The site examined here poses a problem of mixed chemistry: exposed nonpolar side chains lie beside both acidic and basic ones, across helices, strands and a loop, and a binder must accommodate them together. The target is a stress-response A/B barrel domain-containing protein from Alphaproteobacteria, possibly a single domain of it, and the binder is a nanobody. All structures and binding outcomes below come from computation, not experiment.

Target sequence: MHRHTVLFNLKEDANETQVIERLRELAALPTVVAMVLEENIVPISDNSPYKWCLIGDFNDTDAREAYEKHETHVDIIRTTFLPNISGFIMSDINF

Starting nanobody: QVQLQESGGGLVQAGGSLRLSCAASGITVKGNVLAWYRQTPGKQRERIAIILRFDIDYYVDSVKGRFTISRDDAKNTMYLQMNSLIPEDTAVYYCNLMSFAGGRARSFWGRGTQVTVSS

Backbone model:
């Protein structure tokens, strides 16, 4: 089992509703076992500086790589994610 | 100890080209997020190009179609190819590497290299 986690913030001028709805489409991509995209319930602080959390589960690393290379994923990242974020971090783990 | 070293900046006439290089030591470019920023005096640094793993890249509109970010994992180096340069491209250019290893997001910066485009 592989878990891909992205924490991110949006730019002040981003259309948050539209960005988040477009990102939710990632859940339908092949190889995704489960995906959660939700607002962080911890108040924003130095120790928790990101508002949004996207977590995707995959069977293994190869499945996560296939997801990332998928043409729909690439399109969403280029047209929606990267233009609208002010910052992000990511983590990949196997368990 | 992580270091990023830019090279390839300088003076160029409008319409010309430059290729910036950023050699990394103490950290690999492979698997990490790489970006180029630029800064003019009195303004904040602007991210103009970014590349993720699997070569997923993005450019701000002012450079799209003219600039290309790339990396050579074997040489542990990232690049910015700058074509069709205009005076508005005059700035200090910084390479940036973001690592997520060890459960920590760490950002590393080069010292910057001046690019000056004369009309």

Numbering is sequential along each chain rather than by an antibody scheme. Target residues are labelled as such, and all others belong to the binder. Initially, CDR2 meets the target's helices and the loop bearing target L82 and P83, whose backbone also accepts a hydrogen bond from framework R47. CDR1 and CDR3 reach the strand containing target F88, I89 and M90. Each candidate is built on the running best, at first the starting nanobody.

The first candidate carries F54K in CDR2, where the phenylalanine lies against target E65, E68 and K69. In this variant, predicted recognition of the target is far poorer. The lysine only grazes target E65 and E68. Although its charge complements these glutamates, it probably cannot replace a broad ring covering the aliphatic stems of the helix side chains.

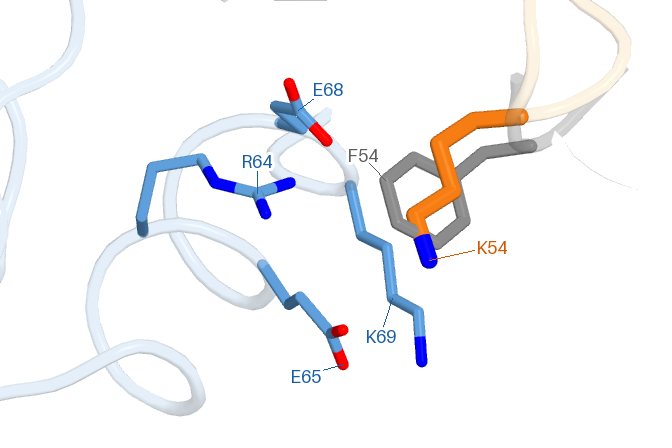
F54K beside target R64, E65, E68 and K69, with the old side chain gray, the new one orange and target residues blue. Each close-up shows one of several predicted models, with close polar atoms joined by dashes; the discussion ignores those that don't recur across predictions.

The next candidate pairs R53K in CDR2 with F100E in CDR3. R53 forms salt bridges with target E68 and D92 and touches target M90, despite the like charge of target R64 nearby; F100 covers target F88, I89 and M90. For this variant, modelled binding probably deteriorates. K53 keeps only the unfavorable proximity to target R64. E100 moves to target S91 and D92, hydrogen-bonding to the latter's backbone but approaching its negative charge. M98 gains contact with target F88, while V33 loses it and I56 loses target I77. Either the lost salt bridges or the lost aromatic cover could be responsible.

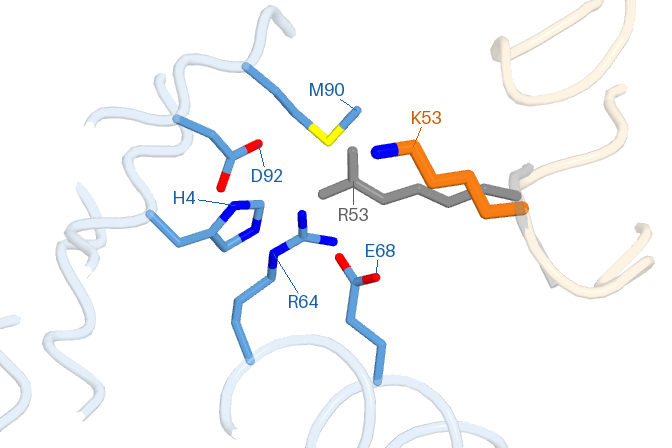
R53K with target H4, R64, E68, M90 and D92.

I56V and F100H alter the CDR2 isoleucine resting on target V74 and I77 and the phenylalanine over the strand. With the running best as the baseline, the pair lowers predicted affinity. V56 retains only target V74 and H100 only target M90, although R53 lies closer against target E68. Both substitutions reduce nonpolar coverage, a plausible cost that cannot be apportioned between them.

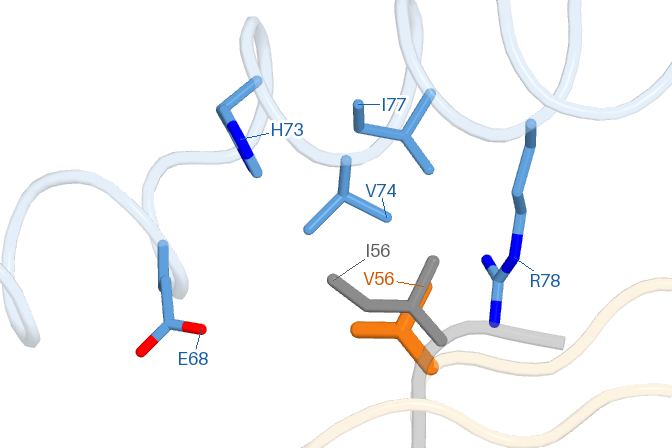
I56V with target E68, H73, V74, I77 and R78.

M98E replaces a CDR3 methionine that only brushes target F88. Due to this substitution, the computed interaction is reinforced, and the candidate becomes the running best. The glutamate makes no persistent contact with the target, so the contacts leave the gain unexplained; an effect on loop conformation or overall charge is possible.

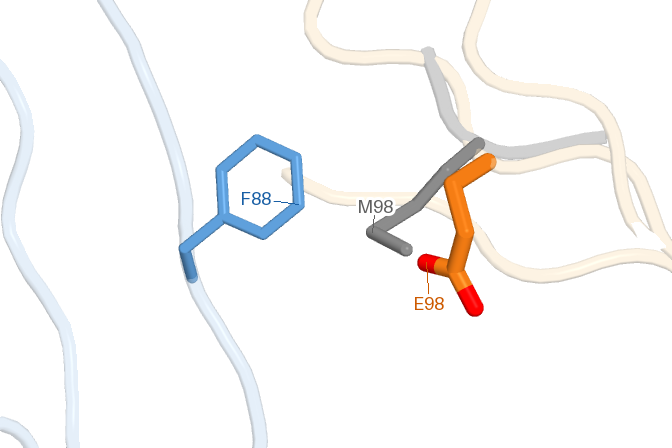
M98E near target F88.

Y58S removes a CDR2 ring that lies on target L82 and P83. Once it is made, the binder is expected to grip the target about as tightly as the running best does, and the substitution is not kept. Serine still touches target L82 and adds a hydrogen bond to the backbone of target R78, which may offset the lost contact with target P83.

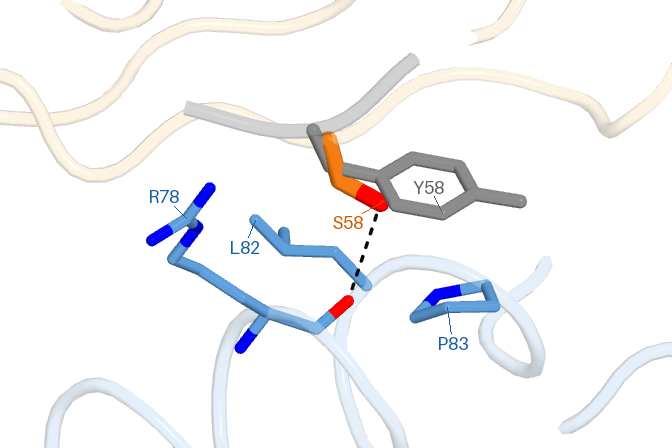
Y58S with target R78, L82 and P83.

G31N in CDR1 and R104A in CDR3 change residues that have no lasting contact with the target. In this variant, predicted recognition is better, and both substitutions join M98E in the running best. Neither new residue engages the target either, so the benefit is presumably indirect and cannot be assigned to one of them.

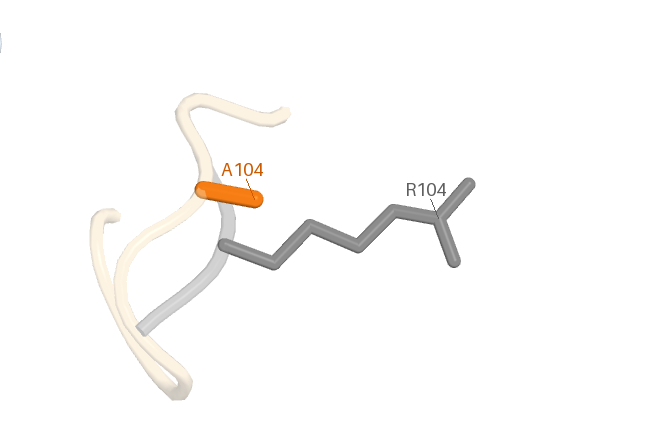
R104A, with no target residue close enough to be drawn.

The next candidate combines I56V, at the contact with target V74 and I77, and G103V, at a CDR3 glycine that skims target I89. Modelled binding probably deteriorates sharply. V56 keeps both helix partners here, but V103 does not engage the target and A105 loses its contact with target I89. A branched residue may distort a loop that relies on glycine's flexibility, although the shorter side chain at 56 could also contribute.

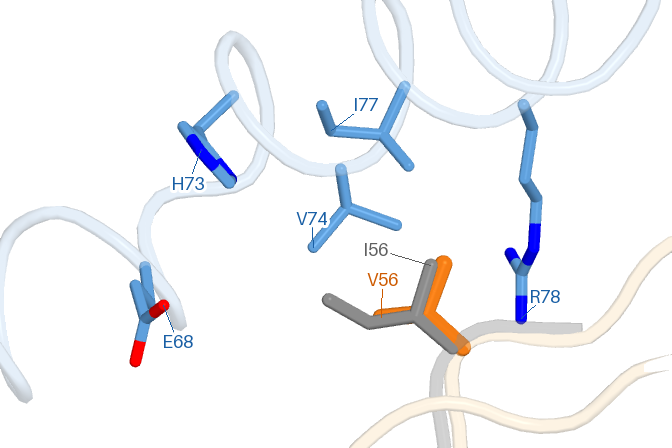
I56V amid target E68, H73, V74, I77 and R78.

I56V is then paired with D57P. Beside the isoleucine's contact with target V74 and I77, D57 holds target R78 through a salt bridge and a backbone hydrogen bond. Relative to the running best, the pair lowers predicted affinity. P57 is disengaged and the binder repositions: V56 moves to target E68 and K69, L52 trades target L82 for E68, and R53 loses its salt bridge to target E68. Proline has neither a charge nor a backbone NH, so loss of the link to target R78 may be what lets CDR2 slide.

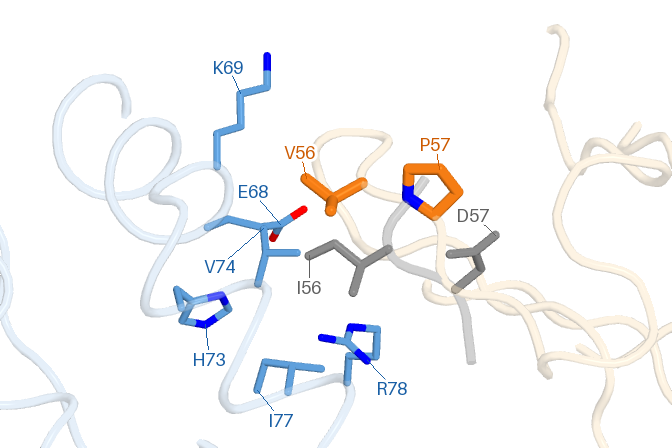
I56V and D57P with target E68, K69, H73, V74, I77 and R78.

I50R and F100W enlarge a CDR2 residue touching target L82 and the ring covering target F88, I89 and M90. Due to these substitutions, the computed interaction is severely undermined. No reliable binding arrangement emerges, so new contacts cannot be described. A long cation against a leucine, or added bulk over the strand, might each be responsible.

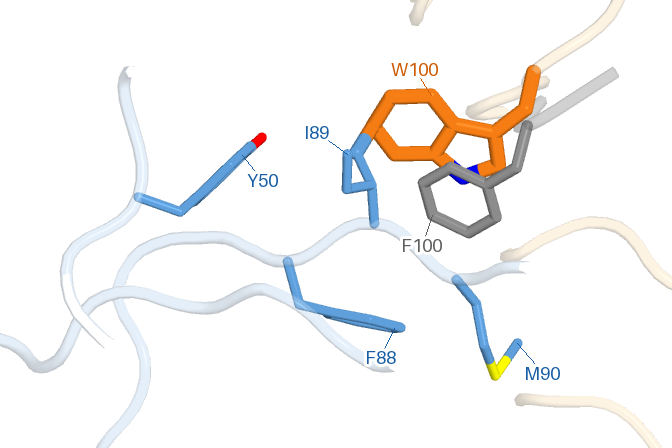
F100W with target Y50, F88, I89 and M90.

I56N puts an amide in place of the isoleucine on target V74 and I77. Once it is made, the binder is predicted to grip far more loosely than the running best does. N56 turns to target E68 and hydrogen-bonds to its backbone as the binder shifts. L52 leaves target L82, F54 leaves target K69, and R53 loses its salt bridge to target E68. New contacts of V33, I50 and L52 do not compensate, suggesting that a nonpolar residue at 56 helps keep CDR2 in register.

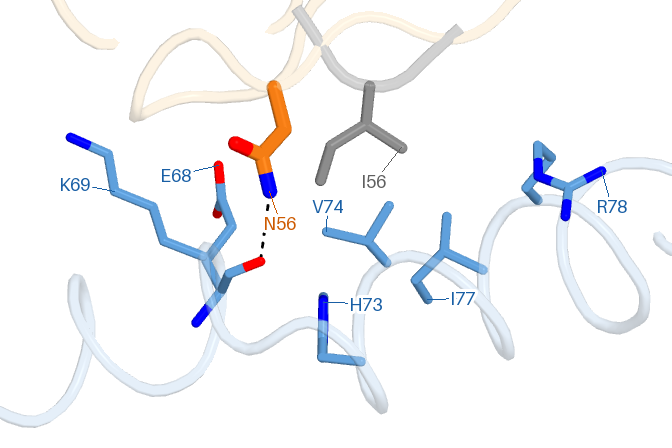
I56N with target E68, K69, H73, V74, I77 and R78.

Y58F and F100D modify the rings lying, respectively, on target L82 and P83 and on target F88, I89 and M90. In this variant, predicted recognition is poorer. F58 preserves the tyrosine's contacts, whereas D100 reaches only target M90. A short carboxylate on a hydrophobic patch is the likelier cause, though the pairing does not isolate it.

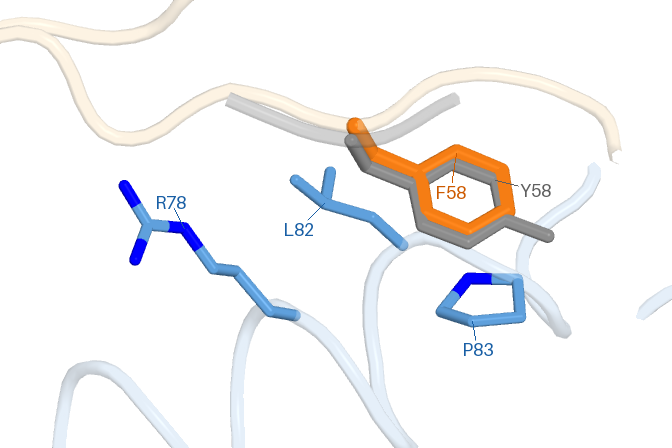
Y58F with target R78, L82 and P83.

Y58R exchanges the tyrosine on target L82 and P83 for a cation. Modelled binding probably deteriorates greatly. The binder settles differently, with R58 against target V74 and R78. I50 and L52 lose target L82, which V33 picks up, and R47 moves its hydrogen bond from target L82 to the backbone of target R78, approaching that residue's like charge. Since serine is tolerated at 58, the long, positive side chain is a likelier problem than the missing ring.

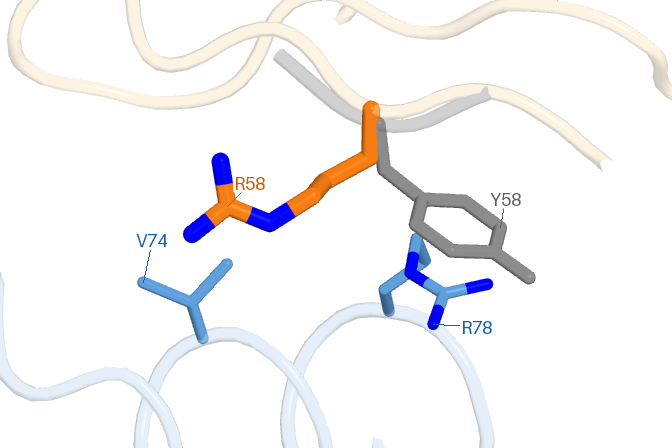
Y58R with target V74 and R78, the old binder superimposed on the new pose.

F100W alone enlarges the ring that spans target F88, I89 and M90. Against the running best, it lowers predicted affinity. Tryptophan touches target M90 and hydrogen-bonds to its backbone but gives up target F88 and I89, so phenylalanine appears to fit the patch better. The decline is milder than when I50R accompanies it, implicating that arginine in the earlier result.

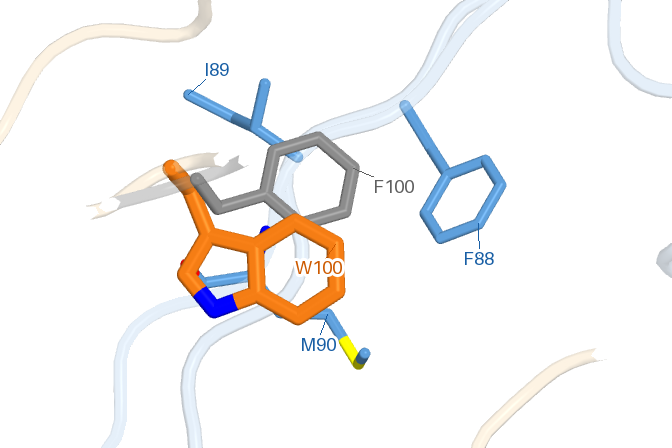
F100W with target F88, I89 and M90.

F54M and D55P change the ring on target E65, E68 and K69 and the adjacent aspartate, which only grazes target R78. Due to this pair, the computed interaction is undermined. M54 retains target E68 and K69 but not E65, P55 makes no lasting contact, and I56 gains contact with target R78. Narrower coverage of the helix and a proline-constrained backbone are both plausible causes.

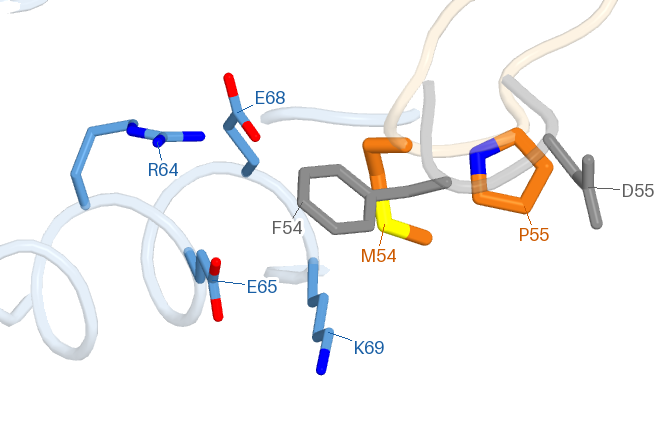
F54M and D55P with target R64, E65, E68 and K69.

L52I moves the branch point of a CDR2 side chain that touches target L82. Once it is made, the binder is expected to grip about as tightly as the running best does, and leucine is retained. I52 leaves target L82 and lightly brushes target I77. The lost contact appears dispensable, perhaps because I50 and Y58 also cover target L82.

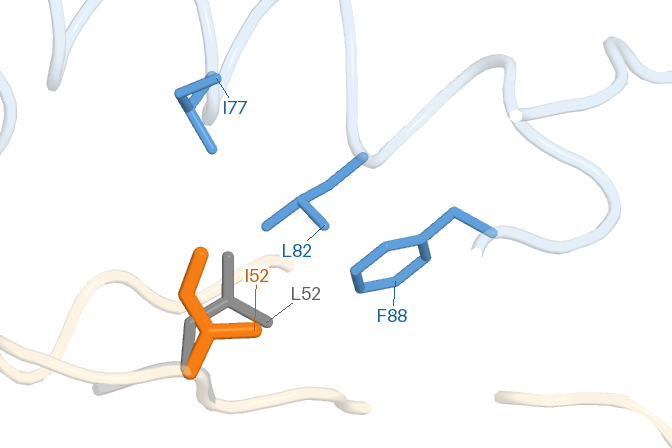
L52I with target I77, L82 and F88.

R53H replaces the arginine that bridges target E68 and D92 and lies on target M90, near target R64. In this variant, predicted recognition is far poorer. Histidine makes only marginal contact with target R64, E68 and M90. Being shorter and largely neutral, it probably cannot link the two carboxylates, which seems to outweigh any relief of repulsion from target R64.

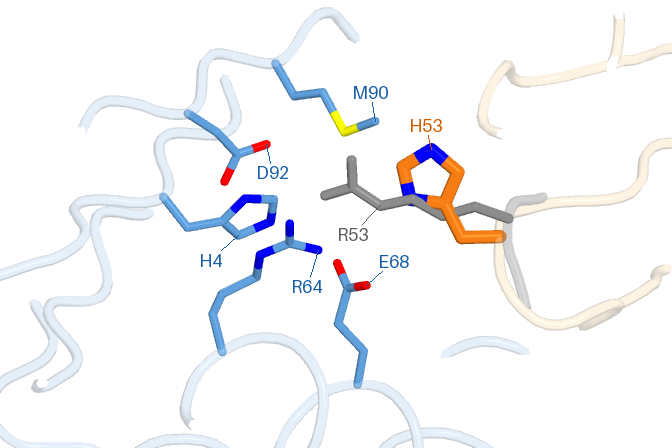
R53H with target H4, R64, E68, M90 and D92.

S99T and A105K both lie in CDR3, where S99 has no stable target contact and A105 touches target I89. For this variant, modelled binding probably improves, and both substitutions enter the running best. K105 keeps the contact with target I89 and adds a hydrogen bond to the backbone of target F88, while T99 remains disengaged. The new bond is the visible explanation, but threonine might also help by shaping the loop.

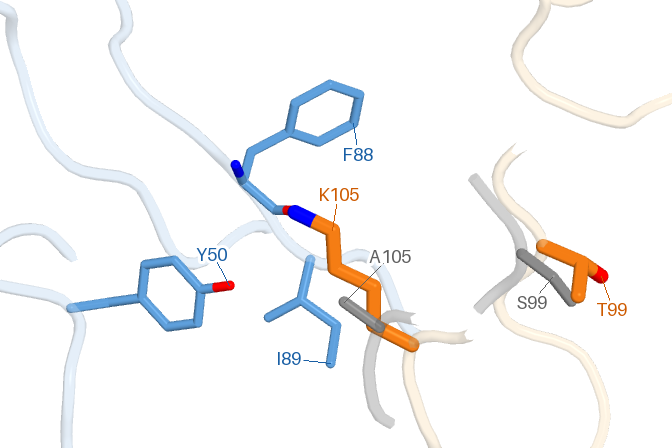
A105K and S99T with target Y50, F88 and I89.

D57S and F100P replace the aspartate holding target R78 and the ring covering target F88, I89 and M90. With the running best as the baseline, they greatly lower predicted affinity. S57 is disengaged and P100 scarcely reaches target M90. The binder slides, bringing F54 to target T61 and R64 and I56 to target E68, while L52 leaves target L82 and R53 loses its salt bridge to target E68. Weakening both sides of the interface at once probably explains the displacement.

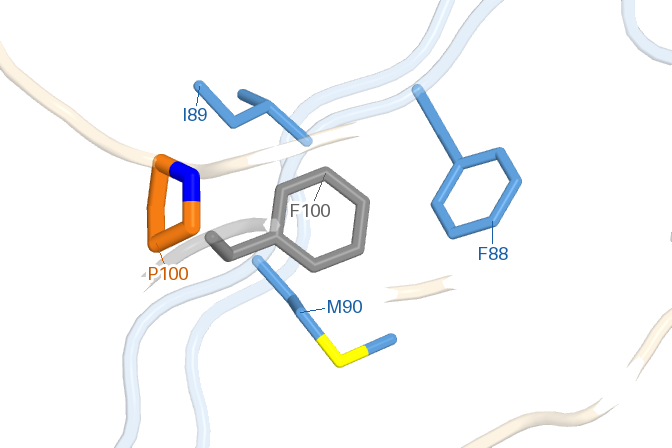
F100P with target F88, I89 and M90.

L52M and R53L alter the leucine on target L82 and the arginine bridging target E68 and D92. Due to these substitutions, the computed interaction is strongly undermined. M52 keeps target L82 and also reaches target F88, but L53 holds nothing. Loss of the salt bridges is the likelier cause, consistent with R53H, although methionine is not tested alone.

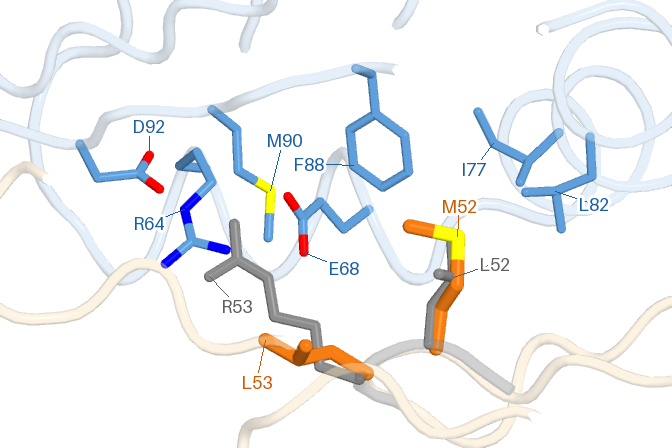
R53L and L52M with target R64, E68, I77, L82, F88, M90 and D92.

The best design overall carries G31N, M98E, S99T, R104A and A105K. Its interface is modelled with confidence, and its predicted binding is far better than that of the starting nanobody.

Final sequence: QVQLQESGGGLVQAGGSLRLSCAASGITVKNNVLAWYRQTPGKQRERIAIILRFDIDYYVDSVKGRFTISRDDAKNTMYLQMNSLIPEDTAVYYCNLETFAGGAKRSFWGRGTQVTVSS

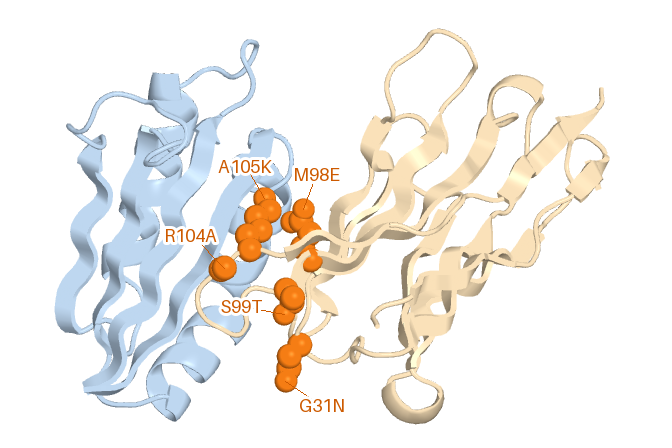
The final complex, with the target pale blue, the binder pale orange and side chains that differ from the start shown as orange spheres.

The predictions favor keeping the original core of the interface: arginine at 53 to bridge target E68 and D92, phenylalanine at 54 over the helix, isoleucine at 56 on target V74 and I77, and phenylalanine at 100 across target F88, I89 and M90. Aspartate at 57 against target R78 and glycine at 103 also appear worth keeping, although both are varied only in pairs. Position 52 accepts isoleucine, and 58 accepts serine. The predicted gains arise at the periphery, from glutamate at 98, from asparagine at 31 with alanine at 104, and from threonine at 99 with a lysine at 105 that reaches the strand's backbone. The models disfavor new cations at 54, 58 and probably 50, a polar residue at 56, and shorter side chains at 53. They also disfavor trading broad nonpolar contact at 56 or 100 for a hydrogen bond.